# An antibody Fv against the SORL domain of desulfoferrodoxin

Target, the superoxide reductase-like (SORL) domain of a clostridial desulfoferrodoxin: MLPSLSALFGVPIEKLLAGNLPTSFLEGNMKKSKYFICPHCGNLTLTTGDASITCCGRSLEPMTAKKAEESEKFHVEVIENDWFLTTDHPMEKENYISFVAFATGDKVQLYKQYPEWDLQLRIPKRGHGTLFWYSTTKGFFYQYL

Starting Fv: VH: QVQLVQSGAEVKKPGSSVKVSCKASGGTISYTLVSWVRQAPGQGLEWMGWIRPITGSTNYAQKFQGRVIITADESSNTAYMELNSLKSEDTAVYYCAKKNYEFSEEIGRMKPHGGEIWGQGTMVTVSS VL: DIVLTQTPLSLPVSLGDQASISCRSSQSLVDSWGNPRLHWYLQKPGQSPKLLIYKVSNRASGVPDRFSGSGSGTDFTLKISRVEAEDLGVYFCSQTDYGRRYTFGAGTKLELK

In silico complex, binder last:
């Protein structure tokens, strides 16, 4: 029975018996989601854990987000119970932010963005989390909210 | 089409204040910055400040810090610029300006229309 | 406090001429994203200014393709390939400091010889 529980939870039996479970196993933590962008078609794939992703005949690797420097961060203002987000990053036909994601422990809010549209987002302020965003020219970034 | 209509010309005495209004029609002021720019007779353009009406946040040119107050009333779709302690050098045409936006039914969001919308200008004359 | 210096201040032309107007910034306008926030406006007599070129080289809606903008760092140029009568007026460059504070150049008057 014990080996079956280890296989069911995907955790070595030794950790179950020692009472030491990986943090990710016990926490539904969407901050640890994986993001993949197809370089051919721009398709975004989000996974809750490790996965093998293929798009347009290519095996994709999860992106590693760079921490935004102060001058790169989204501007954040508070409106009642919401964050209001803006950016200095261009939103031009071939140089724009294609998506913004706000991840907390149990939720990812994904906001598709379009070229030639100003980026202005009003996001419910429901606890602290990680803001992720993808620049088509500069790559994948994060900042804490 | 979005338009900005400003209040009428004013004649003021030195030391007094003026409050110029800028009402939007055919669109909202809520999400874009509303800037105020002045132009003295025969002179160039001078930026005074902006407001983001939805948040109420402002930024003022250093020259006007402490004398200018920019506000917005979303319910009346109107921005205001108040300039205090007027001097003869404040004689100018005062403009409001904002980005042009329209609602896209296809995506359910405000879409940039390109360019900017400027008010017609308000002449403020300060003379003793 | 970024200063924009326009040259020339007056540019007499004949219709059909090429025209070139310079704007020099006291500081580099390149932001963290490499995208200068330098814009051009045209003000015709008795009218409000109108946005002509935004972010160095992008024409505003309805602006003819005879207008072009270029430049980087501290040096920027507006060119008119063939001046028409409707192009006469005063041209201003402007900038925003990462969308925070704006400044204007003194203006260049494009006028008939």
């Amino acid at each position: 029975m014990l080996p079956s529980l280890s296989a069911l939870f995907g955790v070595p039996i030794e950790k179950l018996l020692a009472g030491n479970l990986p943090t990710s196993f016990l926490e539904g933590n969407m901050k640890k989601s994986k993001y993949f962008i197809c370089p051919h078609c721009g398709n975004l794939t989000l996974t809750t854990g490790d996965a093998s992703i293929t798009c347009c005949g290519r095996s994709l690797e999860p992106m590693t987000a760079k921490k935004a420097e102060e001058s790169e961060k989204f501007h954040v203002e508070v409106i009642e119970n919401d964050w209001f987000l803006t950016t200095d990053h261009p939103m031009e036909k071939e140089n724009y932010i294609s998506f913004v994601a706000f991840a907390t422990g149990d939720k990812v809010q994904l906001y598709k963005q379009y070229p030639e549209w100003d980026l202005q987002l009003r996001i419910p302020k429901r606890g602290h989390g990680t803001l992720f965003w993808y620049s088509t020219t500069k790559g994948f970034f994060y900042q804490y909210l | 089409q979005v338009q900005l209509v400003q209040s009428g010309a004013e004649v003021k005495k030195p030391g007094s204040s003026v409050k110029v209004s800028c009402k939007a029609s055919g669109g909202t002021i809520s999400y874009t910055l509303v800037s105020w720019v002045r132009q003295a007779p025969g002179q160039g353009l001078e930026w005074m400040g902006w407001i983001r009406p939805i948040t109420g946040s402002t930024n003022y040119a250093q020259k006007f810090q402490g004398r200018v107050i920019i506000t917005a009333d979303e319910s009346s779709n109107t921005a205001y610029m108040e300039l205090n302690s007027l001097k003869s050098e404040d004689t100018a045409v005062y403009y409001c300006a904002k980005k042009n936006y329209e609602f896209s039914e296809e995506i359910g969001r405000m879409k940039p229309h390109g360019g900017e919308i400027w008010g017609q200008g308000t002449m403020v004359t300060v003379s003793s | 406090d970024i200063v924009l210096t326009q040259t020339p201040l007056s540019l007499p032309v004949s219709l059909g001429d090429q025209a070139s107007i310079s704007c020099r910034s006291s500081q580099s306008l390149v932001d963290s994203w490499g995208n200068p926030r330098l814009h051009w406006y045209l003000q015709k007599p008795g009218q409000s200014p109108k946005l002509l070129i935004y972010k160095v080289s992008n024409r505003a809606s309805g602006v003819p393709d005879r207008f072009s903008g270029s430049g980087s760092g501290t040096d920027f140029t507006l060119k008119i390939s063939r001046v028409e009568a409707e192009d006469l007026g005063v041209y201003f460059c402007s900038q925003t400091d990462y969308g925070r504070r704006y400044t204007f150049g003194a203006g260049t008057k494009l006028e008939l010889k």

The site had three parts. CDR-H2 lay against a strand surface bearing target E77, I79 and F84. CDR-H3 covered the target loop around W117 and D118, while CDR-L1 reached between target S71 and E72 and the loop holding D88 and P90.

All structures and changes in binding described here were computed, and none was measured. Binder residues are marked VH or VL, and unmarked residues belong to the target. Numbering runs sequentially along each chain.

## CDR-H2 and the strand surface

The first step, VH S57L, replaced a serine that hydrogen-bonded to E77. The substitution was predicted to improve binding and entered the parent sequence, the best design so far. Leucine rested against E77 without that bond, and two salt bridges appeared elsewhere, VL K55 with E92 and VL R100 with D88. Nonpolar contact with the glutamate's methylene groups may have been worth more than a hydrogen bond that water could also supply.

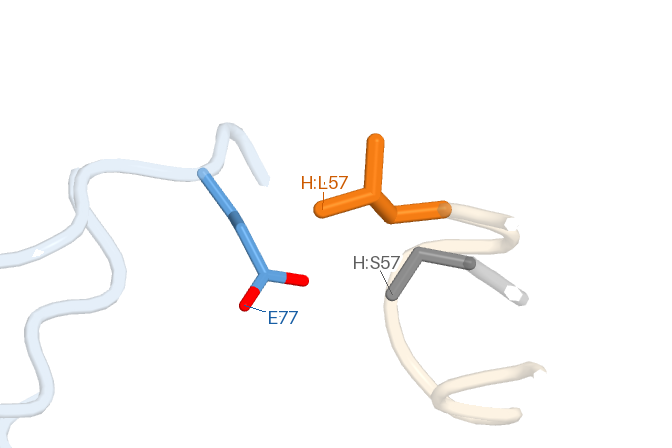
VH S57L beside E77, with the old side chain gray, the new one orange and the target blue. Dashes in these pictures mark polar contacts in a single prediction; the text follows the consensus of the predictions, so the two can differ.

Next came VH R52Y/I54D with VL Y98W. The arginine had formed a salt bridge with E77 and leaned on F84, the isoleucine had touched I79, and the tyrosine S71. This variant ranked far lower and was dropped. It could not be placed reliably on the target. Removing a positive charge and adding a negative one near E77 was a plausible cause, although the three effects were not separated.

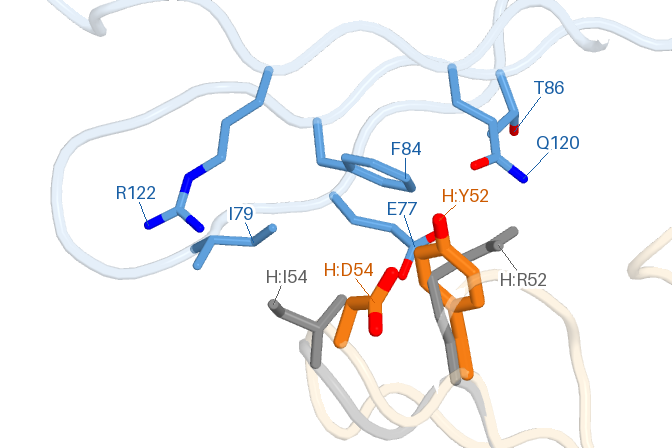
VH R52Y/I54D overlaid on the parent pose, near E77, I79 and F84.

VH L57K put a positive charge where leucine had rested on E77. The calculation disfavored it, so leucine stayed. Lysine touched E77 but formed no salt bridge, and VL S32 lost its hydrogen bond to S71. Proximity to an acid was apparently not enough to repay the cost of confining a flexible, well-hydrated side chain.

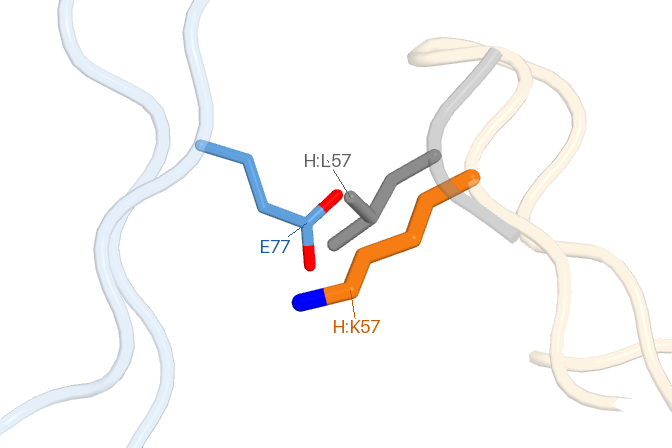
VH L57K next to E77.

## CDR-L1 and the surface around target P90

VL W33S exchanged for serine a tryptophan that contacted E72, D88, H89, P90, K138 and F141. It was predicted to impair binding severely and was discarded. No dependable binding geometry emerged, which suggested that the broad indole ring anchored the light chain by spanning several target segments at once.

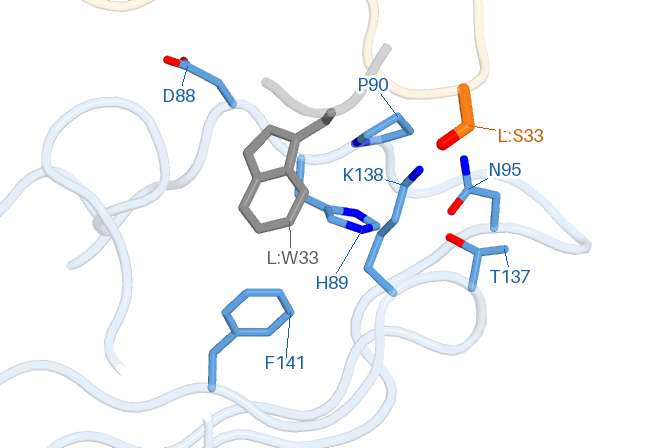
VL W33S overlaid on the parent pose, among D88, H89, P90, K138 and F141.

The following step combined VL W33L, at that same tryptophan, with VH T55N/R109Y. The threonine had hydrogen-bonded to E77 and touched I79 and F84, and the arginine had lain against W117. The design ranked far below the parent sequence, which was retained. Its position on the target was uncertain. Leucine may have been too small to stand in for the indole, but either VH substitution could also have been responsible.

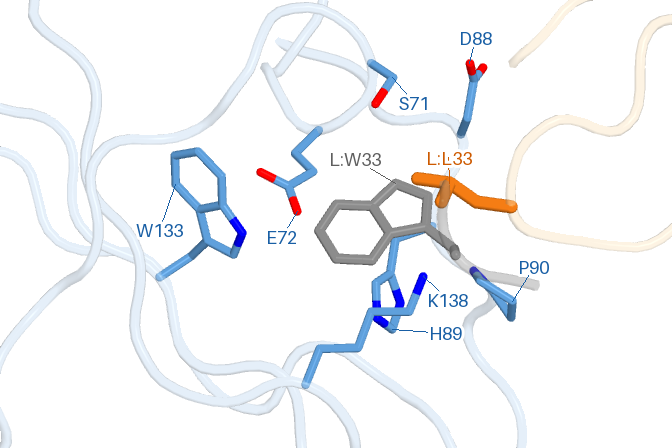
VL W33L with E72, D88, H89, P90 and K138.

VH L57R was then tried with VL S32N/N35Y/Y98Q. In the parent sequence the leucine touched E77, the serine hydrogen-bonded to S71, the asparagine touched P90 and the tyrosine touched S71. The modelled interaction became much weaker, and none of the four was kept. Three new residues retained their partners, but VL Q98 had no stable contact. The salt bridge from VL R100 to D88 also disappeared, as did the contact of VH R109 with W117. These scattered losses may have added up, and no single substitution could be blamed.

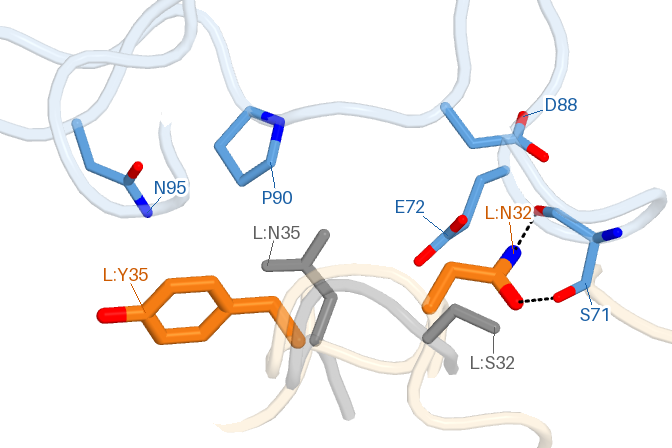
VL S32N/N35Y near S71, E72 and P90.

## CDR-H3 and the target W117 loop

VH P112K replaced a proline that sat against W117 and D118. The variant ranked higher and became the parent sequence. Lysine kept both contacts and reached M91, hydrogen-bonding to its backbone. Main-chain hydrogen bonds also formed between VH K112 and E116 and between VH M110 and D118, although two salt bridges and a hydrogen bond to those acids were lost. Proline lacks an amide hydrogen and restricts the chain, so its removal probably let the two loops pair backbone to backbone.

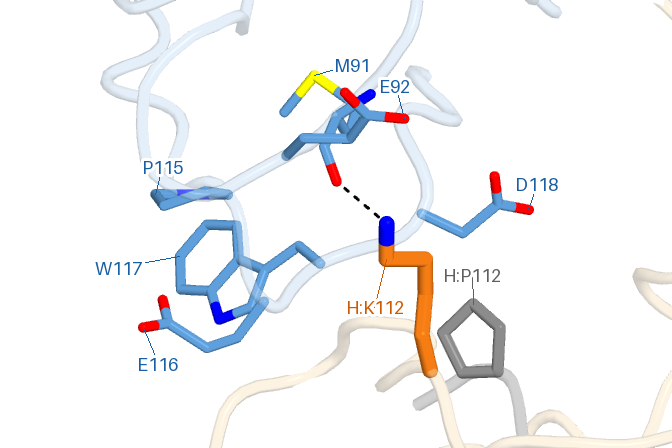
VH P112K with M91, E116, W117 and D118.

VH S104N/M110V came together with VL S32A. The VH serine had no persistent partner, the methionine paired with the D118 backbone and touched Q120, and the VL serine hydrogen-bonded to S71. The calculation favored the set, and it was carried forward. VH N104 remained free, valine kept the backbone bond while settling against D118, and alanine touched S71 and E72. Valine's preference for an extended backbone may have steadied the loop pairing, though its share of the gain was not isolated.

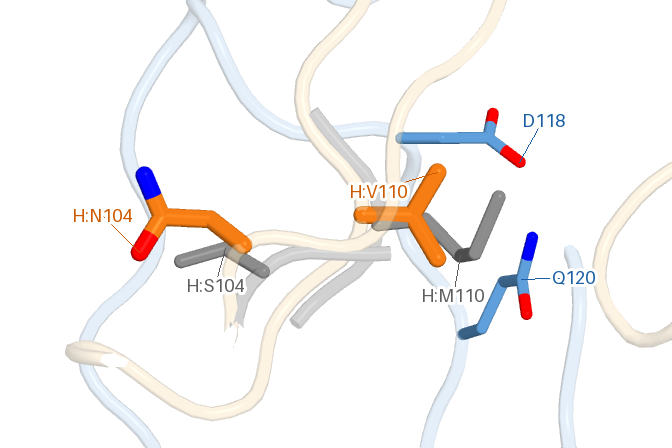
VH S104N/M110V with D118 and Q120.

## The rim of the interface

The next step joined VH N100K to VL D31N/N35S. VH N100 had no regular target contact, VL D31 only grazed D88, and VL N35 rested on P90. Predicted binding was impaired, and the parent sequence stood. None of the new side chains held on to the target. Polar contacts were gained at D88 and T86, while some packing on I79, D118 and S71 was lost, a mixed picture that gave no clear cause.

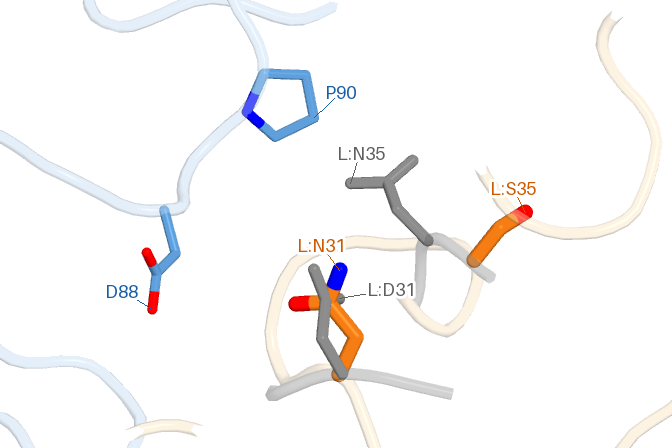
VL D31N/N35S near D88 and P90.

VH Y31L was combined with VL N35I/Y98F/G99V. VH Y31 had bonded to Q120 through its backbone, VL N35 touched P90, VL Y98 brushed H75 and D88, and VL G99 had no lasting contact. The combination ranked lower and was set aside. The Q120 bond and P90 contact survived, and phenylalanine touched S71. VH Y101 came away from D118, but VL R100 gained polar contacts, so the interface did not readily explain the decline.

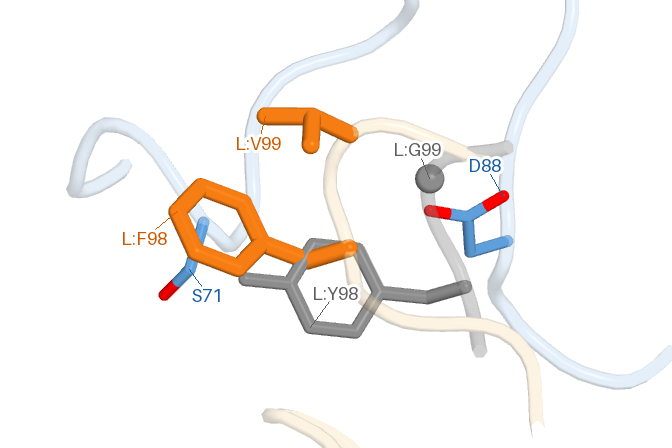
VL Y98F/G99V near S71 and D88.

VH G114P and VL V30L/G99Y/Y102I altered four residues that had no stable contact with the target. The modelled interaction grew stronger, and all four entered the parent sequence. The replacements did not engage the target either. However, VH N104 now touched W117, and VH R109 lay against Y114 and hydrogen-bonded to the backbone of target K112. The benefit was probably indirect, arising from the shape or support of the binding loops.

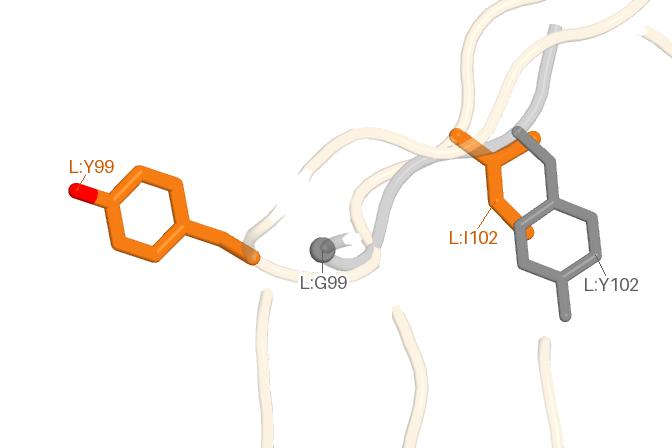
VL G99Y/Y102I, with no target residue near enough to be shown.

## Around target E77 and F84

VH R52K changed the arginine that paired with E77 and lay against F84. Although it conserved the charge, the substitution was strongly disfavored by the calculation, and arginine stayed. Lysine kept the salt bridge but lost F84, and VL R100 lost its hydrogen bond to T86. The flat guanidinium group seemed to serve two purposes, meeting an acid and an aromatic ring together.

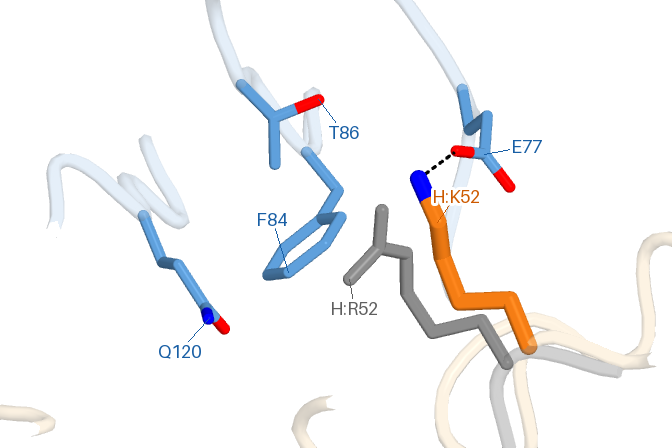
VH R52K with E77, F84 and T86.

VL N35T replaced an asparagine that by then only skimmed P90. The ranking was essentially unchanged, and the parent sequence was kept. Threonine found no consistent partner, suggesting that this marginal contact contributed little.

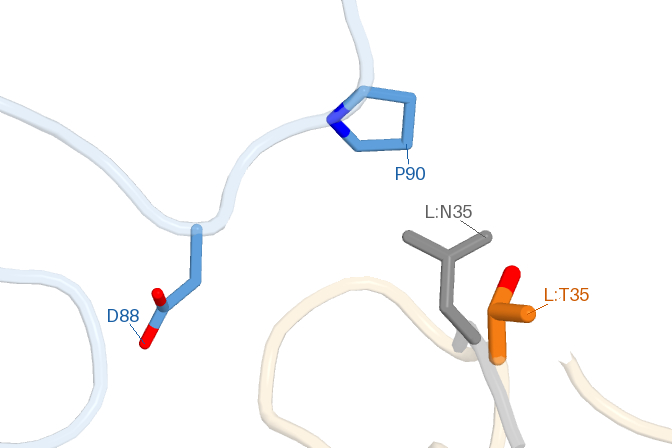
VL N35T near D88 and P90.

VH T55F placed an aromatic ring where threonine had hydrogen-bonded to E77 and touched I79 and F84. The modelled interaction weakened sharply, and the substitution was rejected. Phenylalanine contacted I79, F84 and R122, but the bond to E77 was gone. VH R52 also lost its salt bridge to E77, and VH I54 left I79. The larger ring had probably displaced its neighbors.

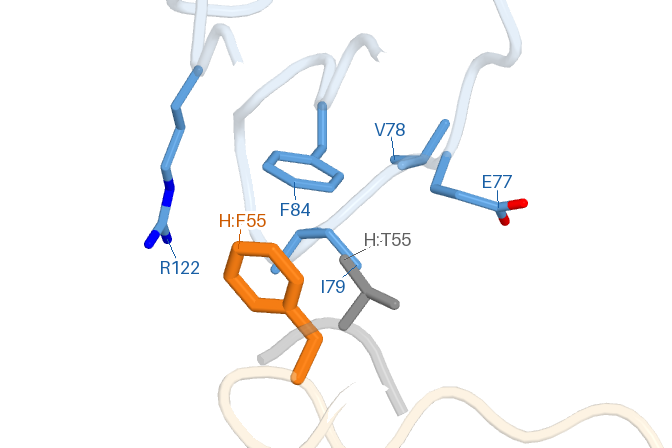
VH T55F among E77, I79, F84 and R122.

## What the target wants from a binder

The best design carried VH S57L/S104N/M110V/P112K/G114P and VL V30L/S32A/G99Y/Y102I. It ranked far higher than the starting Fv, and its interface was predicted with confidence.

Final Fv: VH: QVQLVQSGAEVKKPGSSVKVSCKASGGTISYTLVSWVRQAPGQGLEWMGWIRPITGLTNYAQKFQGRVIITADESSNTAYMELNSLKSEDTAVYYCAKKNYEFNEEIGRVKKHPGEIWGQGTMVTVSS VL: DIVLTQTPLSLPVSLGDQASISCRSSQSLLDAWGNPRLHWYLQKPGQSPKLLIYKVSNRASGVPDRFSGSGSGTDFTLKISRVEAEDLGVYFCSQTDYYRRITFGAGTKLELK

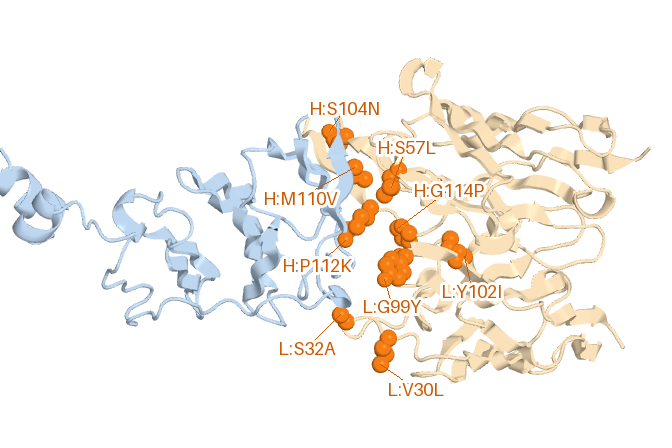
The final complex, with the target pale blue, the binder pale orange and the side chains that differ from the start as orange spheres.

On the strand surface, the predictions favored residues that satisfied E77 while also covering its hydrophobic neighbors: arginine at VH 52 and a small hydroxyl side chain at VH 55, flanked by nonpolar VH I54 and VH L57. At the W117 loop, they favored backbone pairing through VH V110 and a lysine at VH 112 that reached the backbone of M91 and P115, with other CDR-H3 side chains gathered around W117. In the light chain, they favored the large aromatic surface of VL W33, accompanied by VL K55 and VL R100 opposite E92 and D88.

The calculation disfavored shrinking VL W33, placing a bulky ring at VH 55, and using lysine at VH 52 or VH 57, despite the nearby acid. VL 35 tolerated threonine, and positions with no direct target contact were worth varying, since one such group was predicted to improve binding.